Mutations in a nanobody designed against a DUF3240 domain-containing protein

The target was a DUF3240 domain-containing protein from Fusobacteriales: MYFMFLKIIDIDYKDDIFLALESVEIDKASYVEGNNLDSILRDEMPIFKGFFKTEEDKSKKVILITALVKEKKQIDDFINILKEADIDIENDDIIRVVAWKVDYIFDKIEKS

The starting nanobody, numbered sequentially along its chain, was: EVQLVESGGGLVQAGGSLRLSCVASGISLHNGYMAWYRQPPGNERDWVATILADVLVYADSVKGRFTVSRDNAKNTLYLQMNSLEPEDTATYYCWDQRNKIWGQGTLVTVSS

Backbone model:
């Protein structure tokens, strides 16, 4: 059992990534929309506060996803689906994934 | 110009089959997120099926009867429709998520 933390850096790929997650049965996931911390720190500087460059520019939104994953293979397959879909996750800032083994879990999941 | 053009619609008896085509022009067909939708007469567009790389997802109402495929050499997305029912009567559209474009639609009429 693994805990996966996934950051969607380029939210234009949100629907592609959500479908890929479902296809590998990473379906016990939750997400939140957030902002890139670098953008927030830049905006909170006194000089730039209120002078935010409104065109979409670098004030990028991100999506943070957490999930419990039974097998590491599901994460590997998820990554491969995105590559096969011509999503250049190796050269572009599109996603970031980290995962680690879980020593303790409480969950109400049952078979069926 | 960048266009998606559907074809292959027509009148068919219940239980029959049709194969719809969606030909891309002005762009190369990609392996990313593409979909088929349909609009029954007097209703909203309903999702039918999605393809992402080799991942295929179908609406429950068409699962087992419809098949999506992609032929990049012909720059074409296909929808094979088998065991057609009168409820499948609709204008069928293809959708390209990456370029955010719709086709013009092709009408399918299924008679009892």
């Amino acid at each position: 059992m693994y805990f996966m933390f996934l950051k969607i850096i380029d939210i234009d790929y949100k629907d592609d990534i959500f479908l890929a997650l479902e296809s590998v049965e990473i379906d016990k996931a939750s997400y939140v929309e957030g902002n890139n911390l670098d953008s927030i720190l830049r905006d909170e500087m006194p000089i730039f506060k209120g002078f935010f460059k409104t065109e979409e520019d670098k004030s990028k939104k991100v999506i943070l996803i957490t999930a419990l994953v039974k097998e590491k293979k599901q994460i590997d397959d998820f990554i491969n689906i995105l590559k096969e879909a011509d999503i250049d996750i190796e050269n572009d800032d599109i996603i970031r994934v980290v995962a680690w083994k879980v020593d303790y879990i409480f969950d109400k999941i049952e078979k069926s | 110009e960048v266009q998606l053009v559907e074809s292959g619609g027509g009148l068919v008896q219940a239980g029959g089959s049709l194969r719809l085509s969606c030909v891309a022009s002005g762009i190369s067909l990609h392996n990313g997120y593409m979909a088929w939708y349909r609009q029954p007469p007097g209703n909203e567009r309903d999702w039918v099926a999605t393809i992402l790389a080799d991942v295929l997802v179908y609406a429950d109402s068409v699962k087992g009867r419809f098949t999506v495929s992609r032929d990049n050499a012909k720059n074409t997305l296909y929808l094979q429709m088998n065991s057609l029912e009168p409820e499948d009567t609709a204008t069928y559209y293809c959708w390209d998520q990456r370029n955010k474009i719709w086709g013009q639609g092709t009408l399918v009429t299924v008679s009892s």

All structures and binding effects described here were computed, and would need experiments to confirm them.

The variant combining asparagine 31 to valine with glycine 32 to isoleucine was predicted to bind far less tightly than the starting design. In the binder's CDR1 loop, Asn31 had hydrogen-bonded to the backbone of target Glu84, and the Gly32 backbone to that of Ala85. The variant could not be placed reliably. Branched side chains may have obstructed this close approach, although neither mutation was isolated.

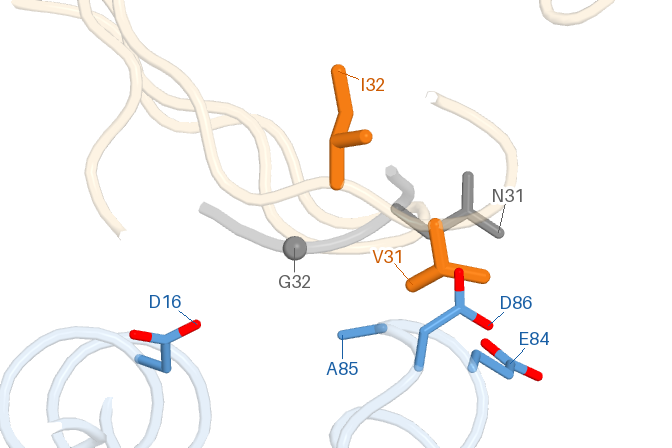
Asparagine 31 to valine and glycine 32 to isoleucine are overlaid on the earlier pose, with old side chains gray, new ones orange and target Glu84, Ala85 and Asp86 blue. In every panel, a dashed line is a polar contact in that particular model; the text counts only contacts that most of the models share.

Modelling asparagine 31 to aspartate with leucine 52 to glutamate suggested much poorer binding. Leu52, in CDR2, had rested against target Asp16, Leu19, Ala20, Ile81 and Ala85, a largely nonpolar helical patch. No dependable complex emerged, plausibly because both mutations brought negative charge to a site bordered by acidic residues.

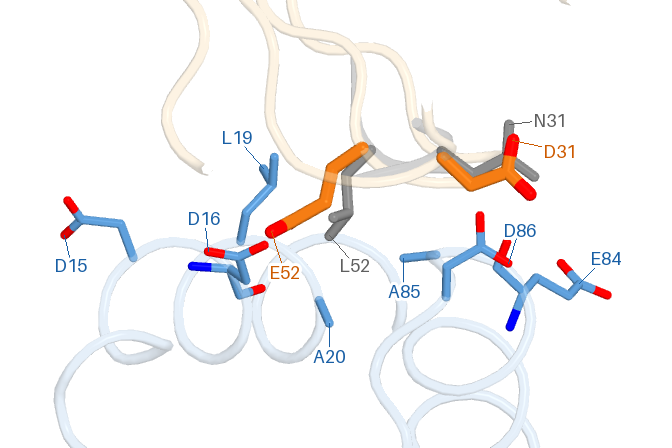
Leucine 52 to glutamate and asparagine 31 to aspartate are overlaid on the earlier pose near target Asp16, Leu19 and Asp86.

When alanine 53 to isoleucine was introduced, the predicted result was a large loss of binding. The methyl group of this CDR2 alanine had sat against target Glu84 and Ala85. The variant's position was uncertain, but a bulkier side chain may have been hard to fit without disturbing its neighbours.

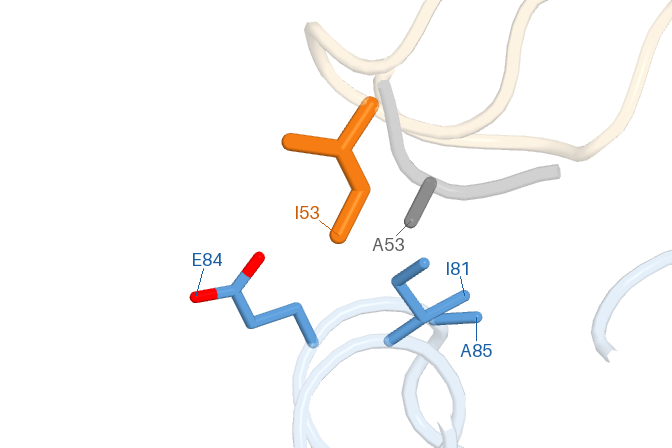
Alanine 53 to isoleucine is shown with target Ile81, Glu84 and Ala85.

The glutamine 97 to asparagine variant was predicted to bind more tightly than the starting design. The shorter CDR3 amide kept the hydrogen bond to target Asp15, while target Asp16 gained a hydrogen bond with the backbone of binder Tyr33 and a salt bridge with binder Arg98. Removing a methylene group probably let these loops settle closer to the acidic surface. The mutation was carried forward in the best design so far.

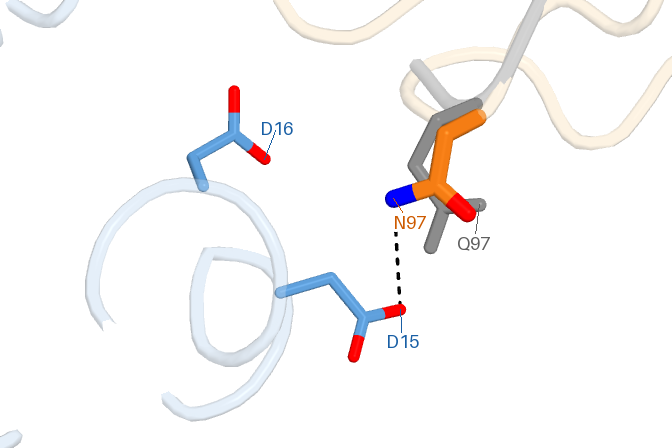
Glutamine 97 to asparagine is shown with target Asp15 and Asp16.

Calculations on histidine 30 to asparagine pointed to much poorer binding than in the best design so far. His30, in CDR1, had only grazed target Asp86, yet the variant had no well-defined binding position. So slight a contact did not explain the loss.

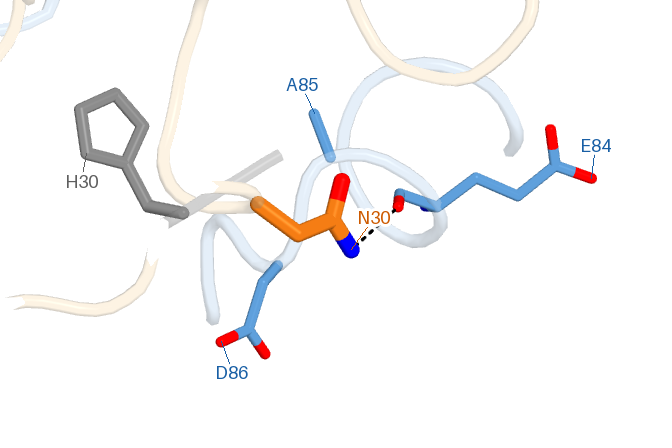
Histidine 30 to asparagine is shown with target Glu84, Ala85 and Asp86.

With valine 57 to methionine and asparagine 97 to leucine, predicted binding was severely impaired. Val57 in CDR2 had touched target Leu19, and Asn97 had hydrogen-bonded to target Asp15. Leucine's side chain cannot make that bond, a possible cause, but no trustworthy structure was obtained and the two effects could not be separated.

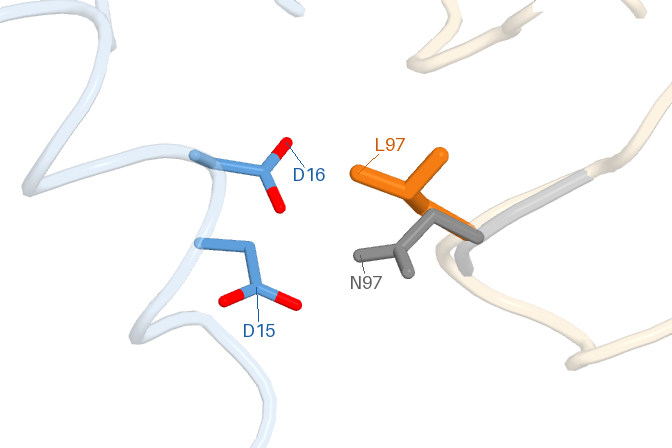
Asparagine 97 to leucine is overlaid on the earlier pose beside target Asp15 and Asp16.

The design with asparagine 31 to glutamine and leucine 52 to isoleucine was expected to bind far less tightly than the best design so far. Both mutations preserved chemical character, yet the binder could no longer be positioned with confidence. Shape therefore seemed to matter, either in the amide's reach toward target Glu84 or in the branching of the side chain facing target Leu19 and Ala20.

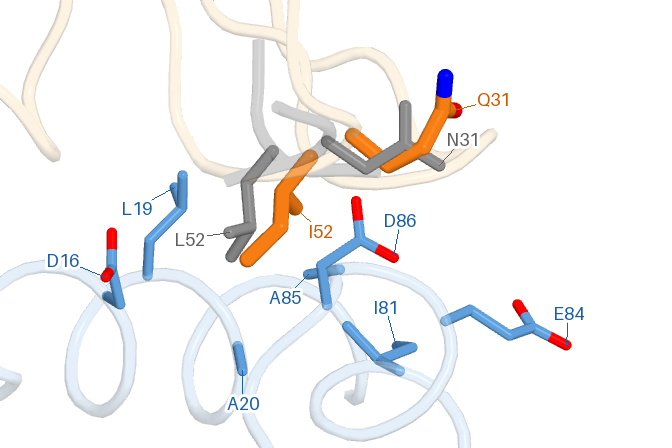
Leucine 52 to isoleucine and asparagine 31 to glutamine are shown with target Leu19, Ala20, Glu84 and Asp86.

Modelling leucine 52 to tyrosine with valine 55 to alanine suggested much weaker binding. Val55, also in CDR2, had covered target Leu19, Ser23 and Ile81 alongside Leu52. No reliable arrangement was found. The aromatic ring may have crowded this patch, while alanine may have left part of it uncovered.

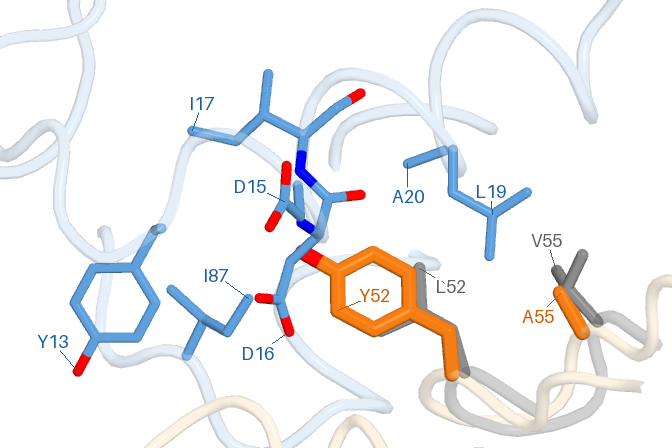
Leucine 52 to tyrosine and valine 55 to alanine are overlaid on the earlier pose near target Asp16, Leu19 and Ala20.

When leucine 52 to tyrosine was introduced alone, predicted binding fell sharply. The complex was again uncertain, so tyrosine was enough to cause a large loss with Val55 intact. Its rigid ring and hydroxyl probably fitted poorly where leucine had nestled among target Leu19, Ala20 and Ile81.

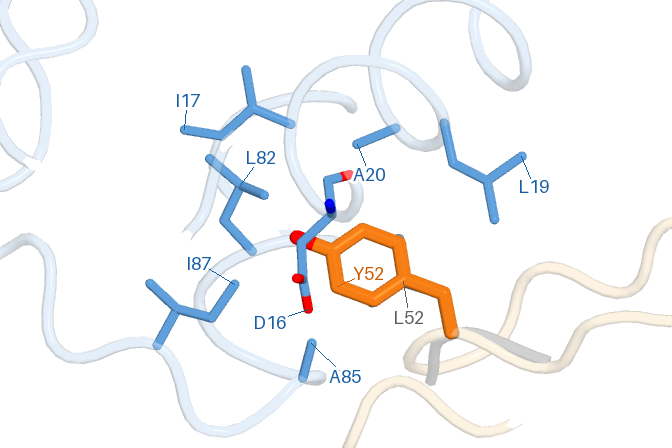
Leucine 52 to tyrosine is overlaid on the earlier pose near target Leu19, Ala20 and Ala85.

The variant carrying aspartate 54 to histidine and valine 57 to arginine was predicted to bind more tightly than the best design so far. Asp54 in CDR2 had held a negative charge near target Glu84, whereas histidine hydrogen-bonded to that glutamate and lay against Ile81. Arg57 exchanged valine's contact with target Leu19 for a salt bridge to Glu22, and binder Leu52 lost touch with target Ala85. Both new side chains appeared to complement the acidic surface, though their shares of the gain were unresolved. Both were carried forward with Asn97.

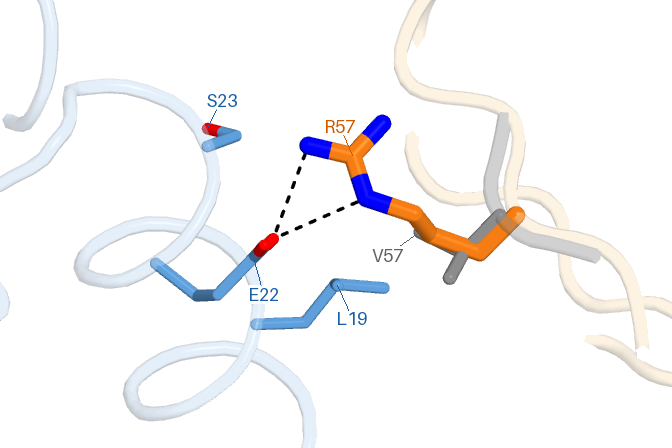
Valine 57 to arginine is shown with target Leu19, Glu22 and Ser23.

Calculations on arginine 57 to asparagine indicated much poorer binding than in this updated design. The salt bridge to target Glu22 disappeared, and asparagine found no lasting partner. Binder Tyr33, His54 and Val55 also lost packing against target Asp16, Ile81 and Leu19, respectively. Arginine's reach and positive charge thus appeared to steady the wider interface.

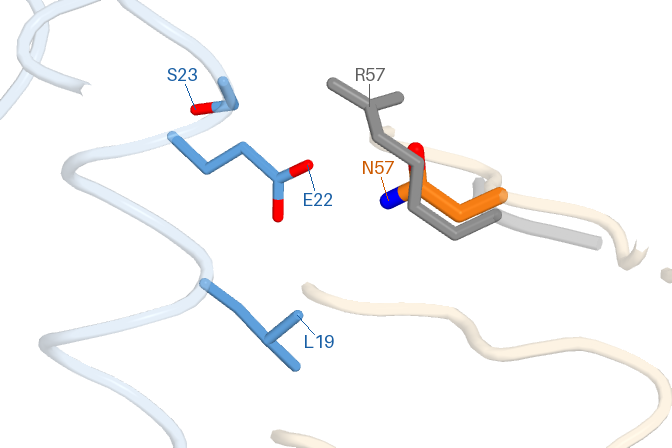
Arginine 57 to asparagine is shown with target Leu19, Glu22 and Ser23.

With leucine 52 to valine, the computed outcome was a large impairment of binding. Leucine had spanned target Asp16, Leu19, Ala20 and Ile81, and the variant yielded no convincing complex. Valine is also nonpolar, but was probably too short, or branched too near the backbone, to fill the same space.

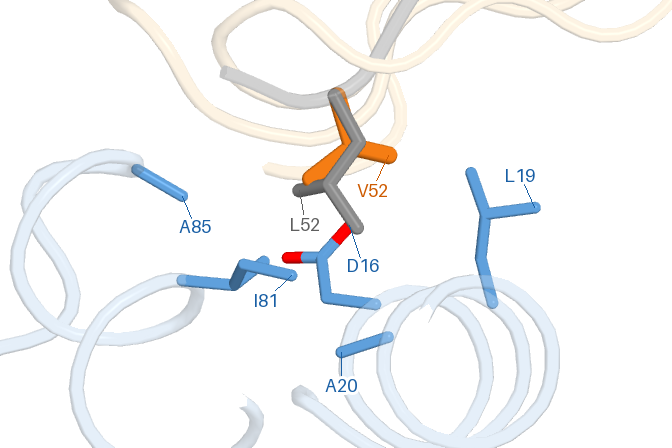
Leucine 52 to valine is shown with target Asp16, Leu19, Ala20 and Ile81.

The alanine 53 to isoleucine variant, now made with His54, Arg57 and Asn97 present, was predicted to bind far less tightly than the best design so far. Ile53 touched target Ile81 and Glu84, where alanine had touched Glu84 and Ala85. Binder Leu52 and His54 both lost contact with Ile81, and Asn31 lost its packing against target Asp86. The larger residue seemed to displace its neighbours, and a new hydrogen bond from Asn97 to target Asp16 did not compensate.

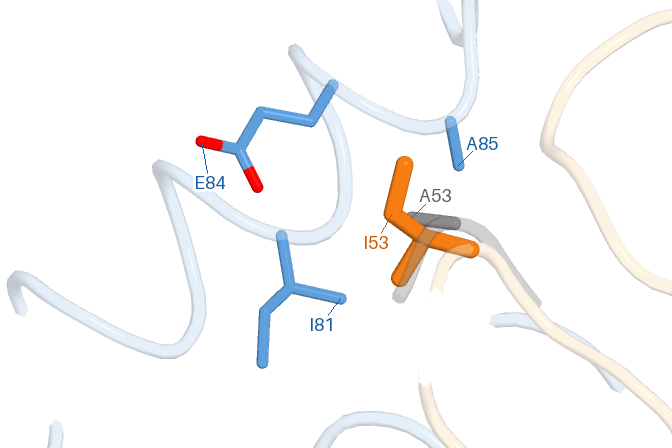
Alanine 53 to isoleucine is shown beside target Ile81, Glu84 and Ala85.

Modelling histidine 30 to alanine suggested poorer binding. Either residue only brushed target Asp86, but binder Gly32 and Tyr33 lost their backbone hydrogen bonds to target Ala85 and Asp16, and Asn31 no longer packed against Asp86. Added packing by binder Leu52 and His54 did not offset this. Given the earlier asparagine result, His30 may have acted indirectly by supporting the shape of CDR1.

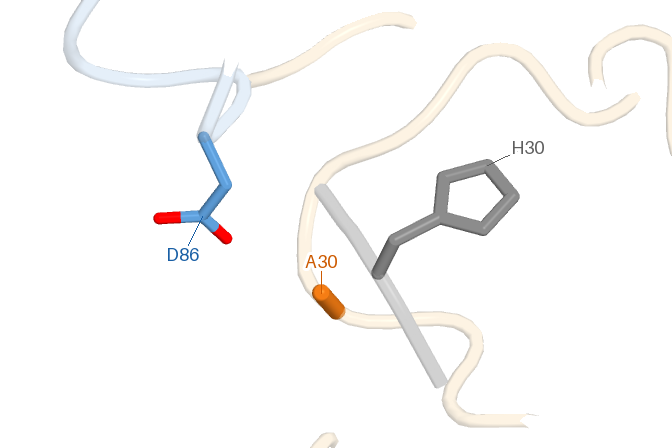
Histidine 30 to alanine is shown with target Asp86.

When asparagine 31 to tryptophan and leucine 52 to lysine were introduced, predicted binding was greatly reduced. The model gave no dependable placement. Lysine would have put a charge against the nonpolar patch around target Leu19, and tryptophan might have crowded target Ala85 and Asp86, so either could have contributed.

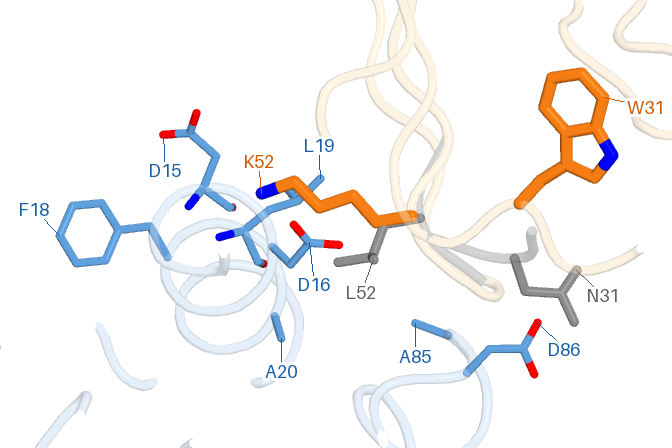
Leucine 52 to lysine and asparagine 31 to tryptophan are overlaid on the earlier pose near target Asp16, Leu19, Ala85 and Asp86.

The design with asparagine 31 to lysine and histidine 54 to proline was expected to bind less tightly than the best design so far. Lys31 still lay against target Ala85 and Asp86, and Pro54 against Ile81 and Glu84, but neither kept its predecessor's hydrogen bonding. Binder Gly32 also lost its backbone bond to Ala85, and packing shifted at Leu52 and Ala53. Positive charge near an acidic residue apparently could not make up for these disturbances.

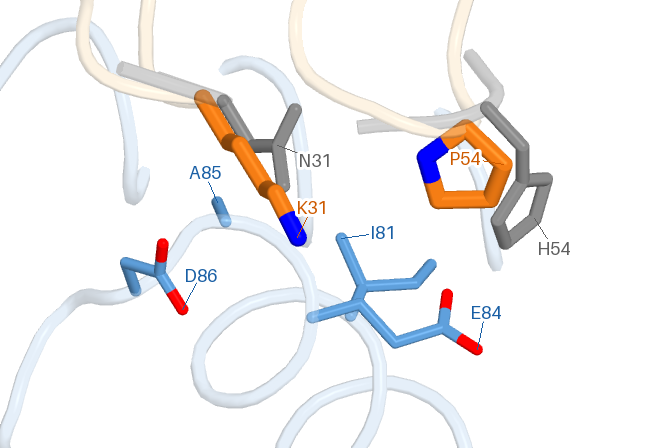
Asparagine 31 to lysine and histidine 54 to proline are shown with target Ile81, Glu84, Ala85 and Asp86.

Calculations on valine 55 to isoleucine indicated essentially unchanged binding. Isoleucine covered target Leu19, Ser23 and Ile81 as valine had, although binder Leu52 lost contact with Ile81 and Asn97 lost its hydrogen bond to target Asp15. The extra carbon seemed to be tolerated without benefit, and valine was retained.

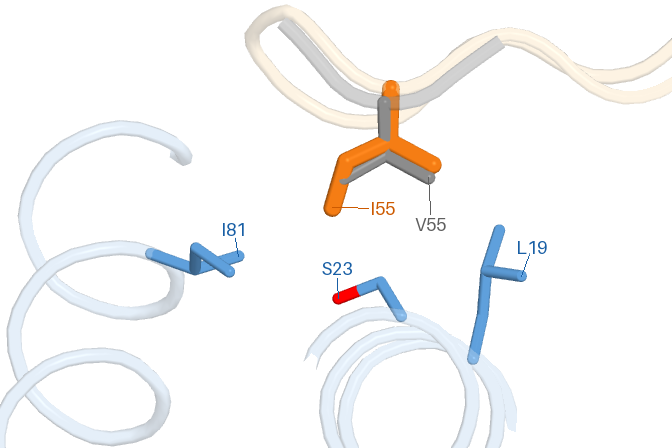
Valine 55 to isoleucine is shown with target Leu19, Ser23 and Ile81.

With asparagine 31 to alanine, predicted binding stayed about the same. The side-chain hydrogen bonds to target Glu84 and Asp86 were lost, but alanine still touched Ala85 and kept the backbone bond to Asp86, while binder Leu52 regained contact with Ala85. The backbone therefore seemed to matter more here than the amide. The mutation was not kept.

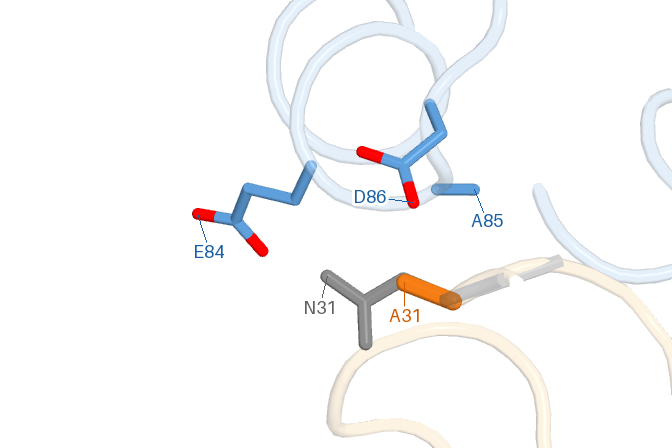
Asparagine 31 to alanine is shown with target Glu84, Ala85 and Asp86.

The best design overall combined aspartate 54 to histidine, valine 57 to arginine and glutamine 97 to asparagine. It had a confidently modelled interface and was predicted to bind far better than the starting nanobody.

Its sequence was: EVQLVESGGGLVQAGGSLRLSCVASGISLHNGYMAWYRQPPGNERDWVATILAHVLRYADSVKGRFTVSRDNAKNTLYLQMNSLEPEDTATYYCWDNRNKIWGQGTLVTVSS

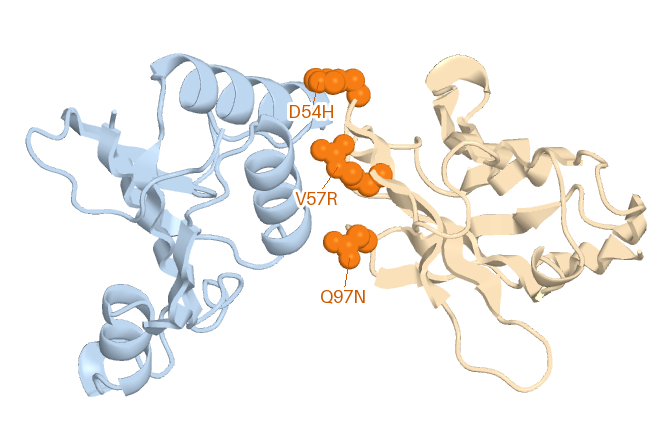
The final complex is shown with the target pale blue, the binder pale orange and the mutated His54, Arg57 and Asn97 side chains as orange spheres.

Overall, the predictions favored a closely fitted nonpolar centre surrounded by partners for the target's acidic residues. At the centre, the binder did best with leucine at 52 against target Leu19, Ala20 and Ile81, a small alanine at 53, and valine or isoleucine at 55. Around it, the preferred residues were histidine at 54 to hydrogen-bond with target Glu84, a long, positive arginine at 57 for Glu22, and a short amide at 97 for Asp15. Binder Tyr33 and Arg98 engaged target Asp16 but were never varied. In CDR1, the predictions favored keeping His30 and the backbone bonds from positions 31 and 32 to target Asp86 and Ala85, with either asparagine or alanine at 31. They argued against reshaping Leu52, adding bulk at 53, replacing His30 or giving up the Arg57 salt bridge and, less directly, against placing negative charge beside the target's acidic side chains.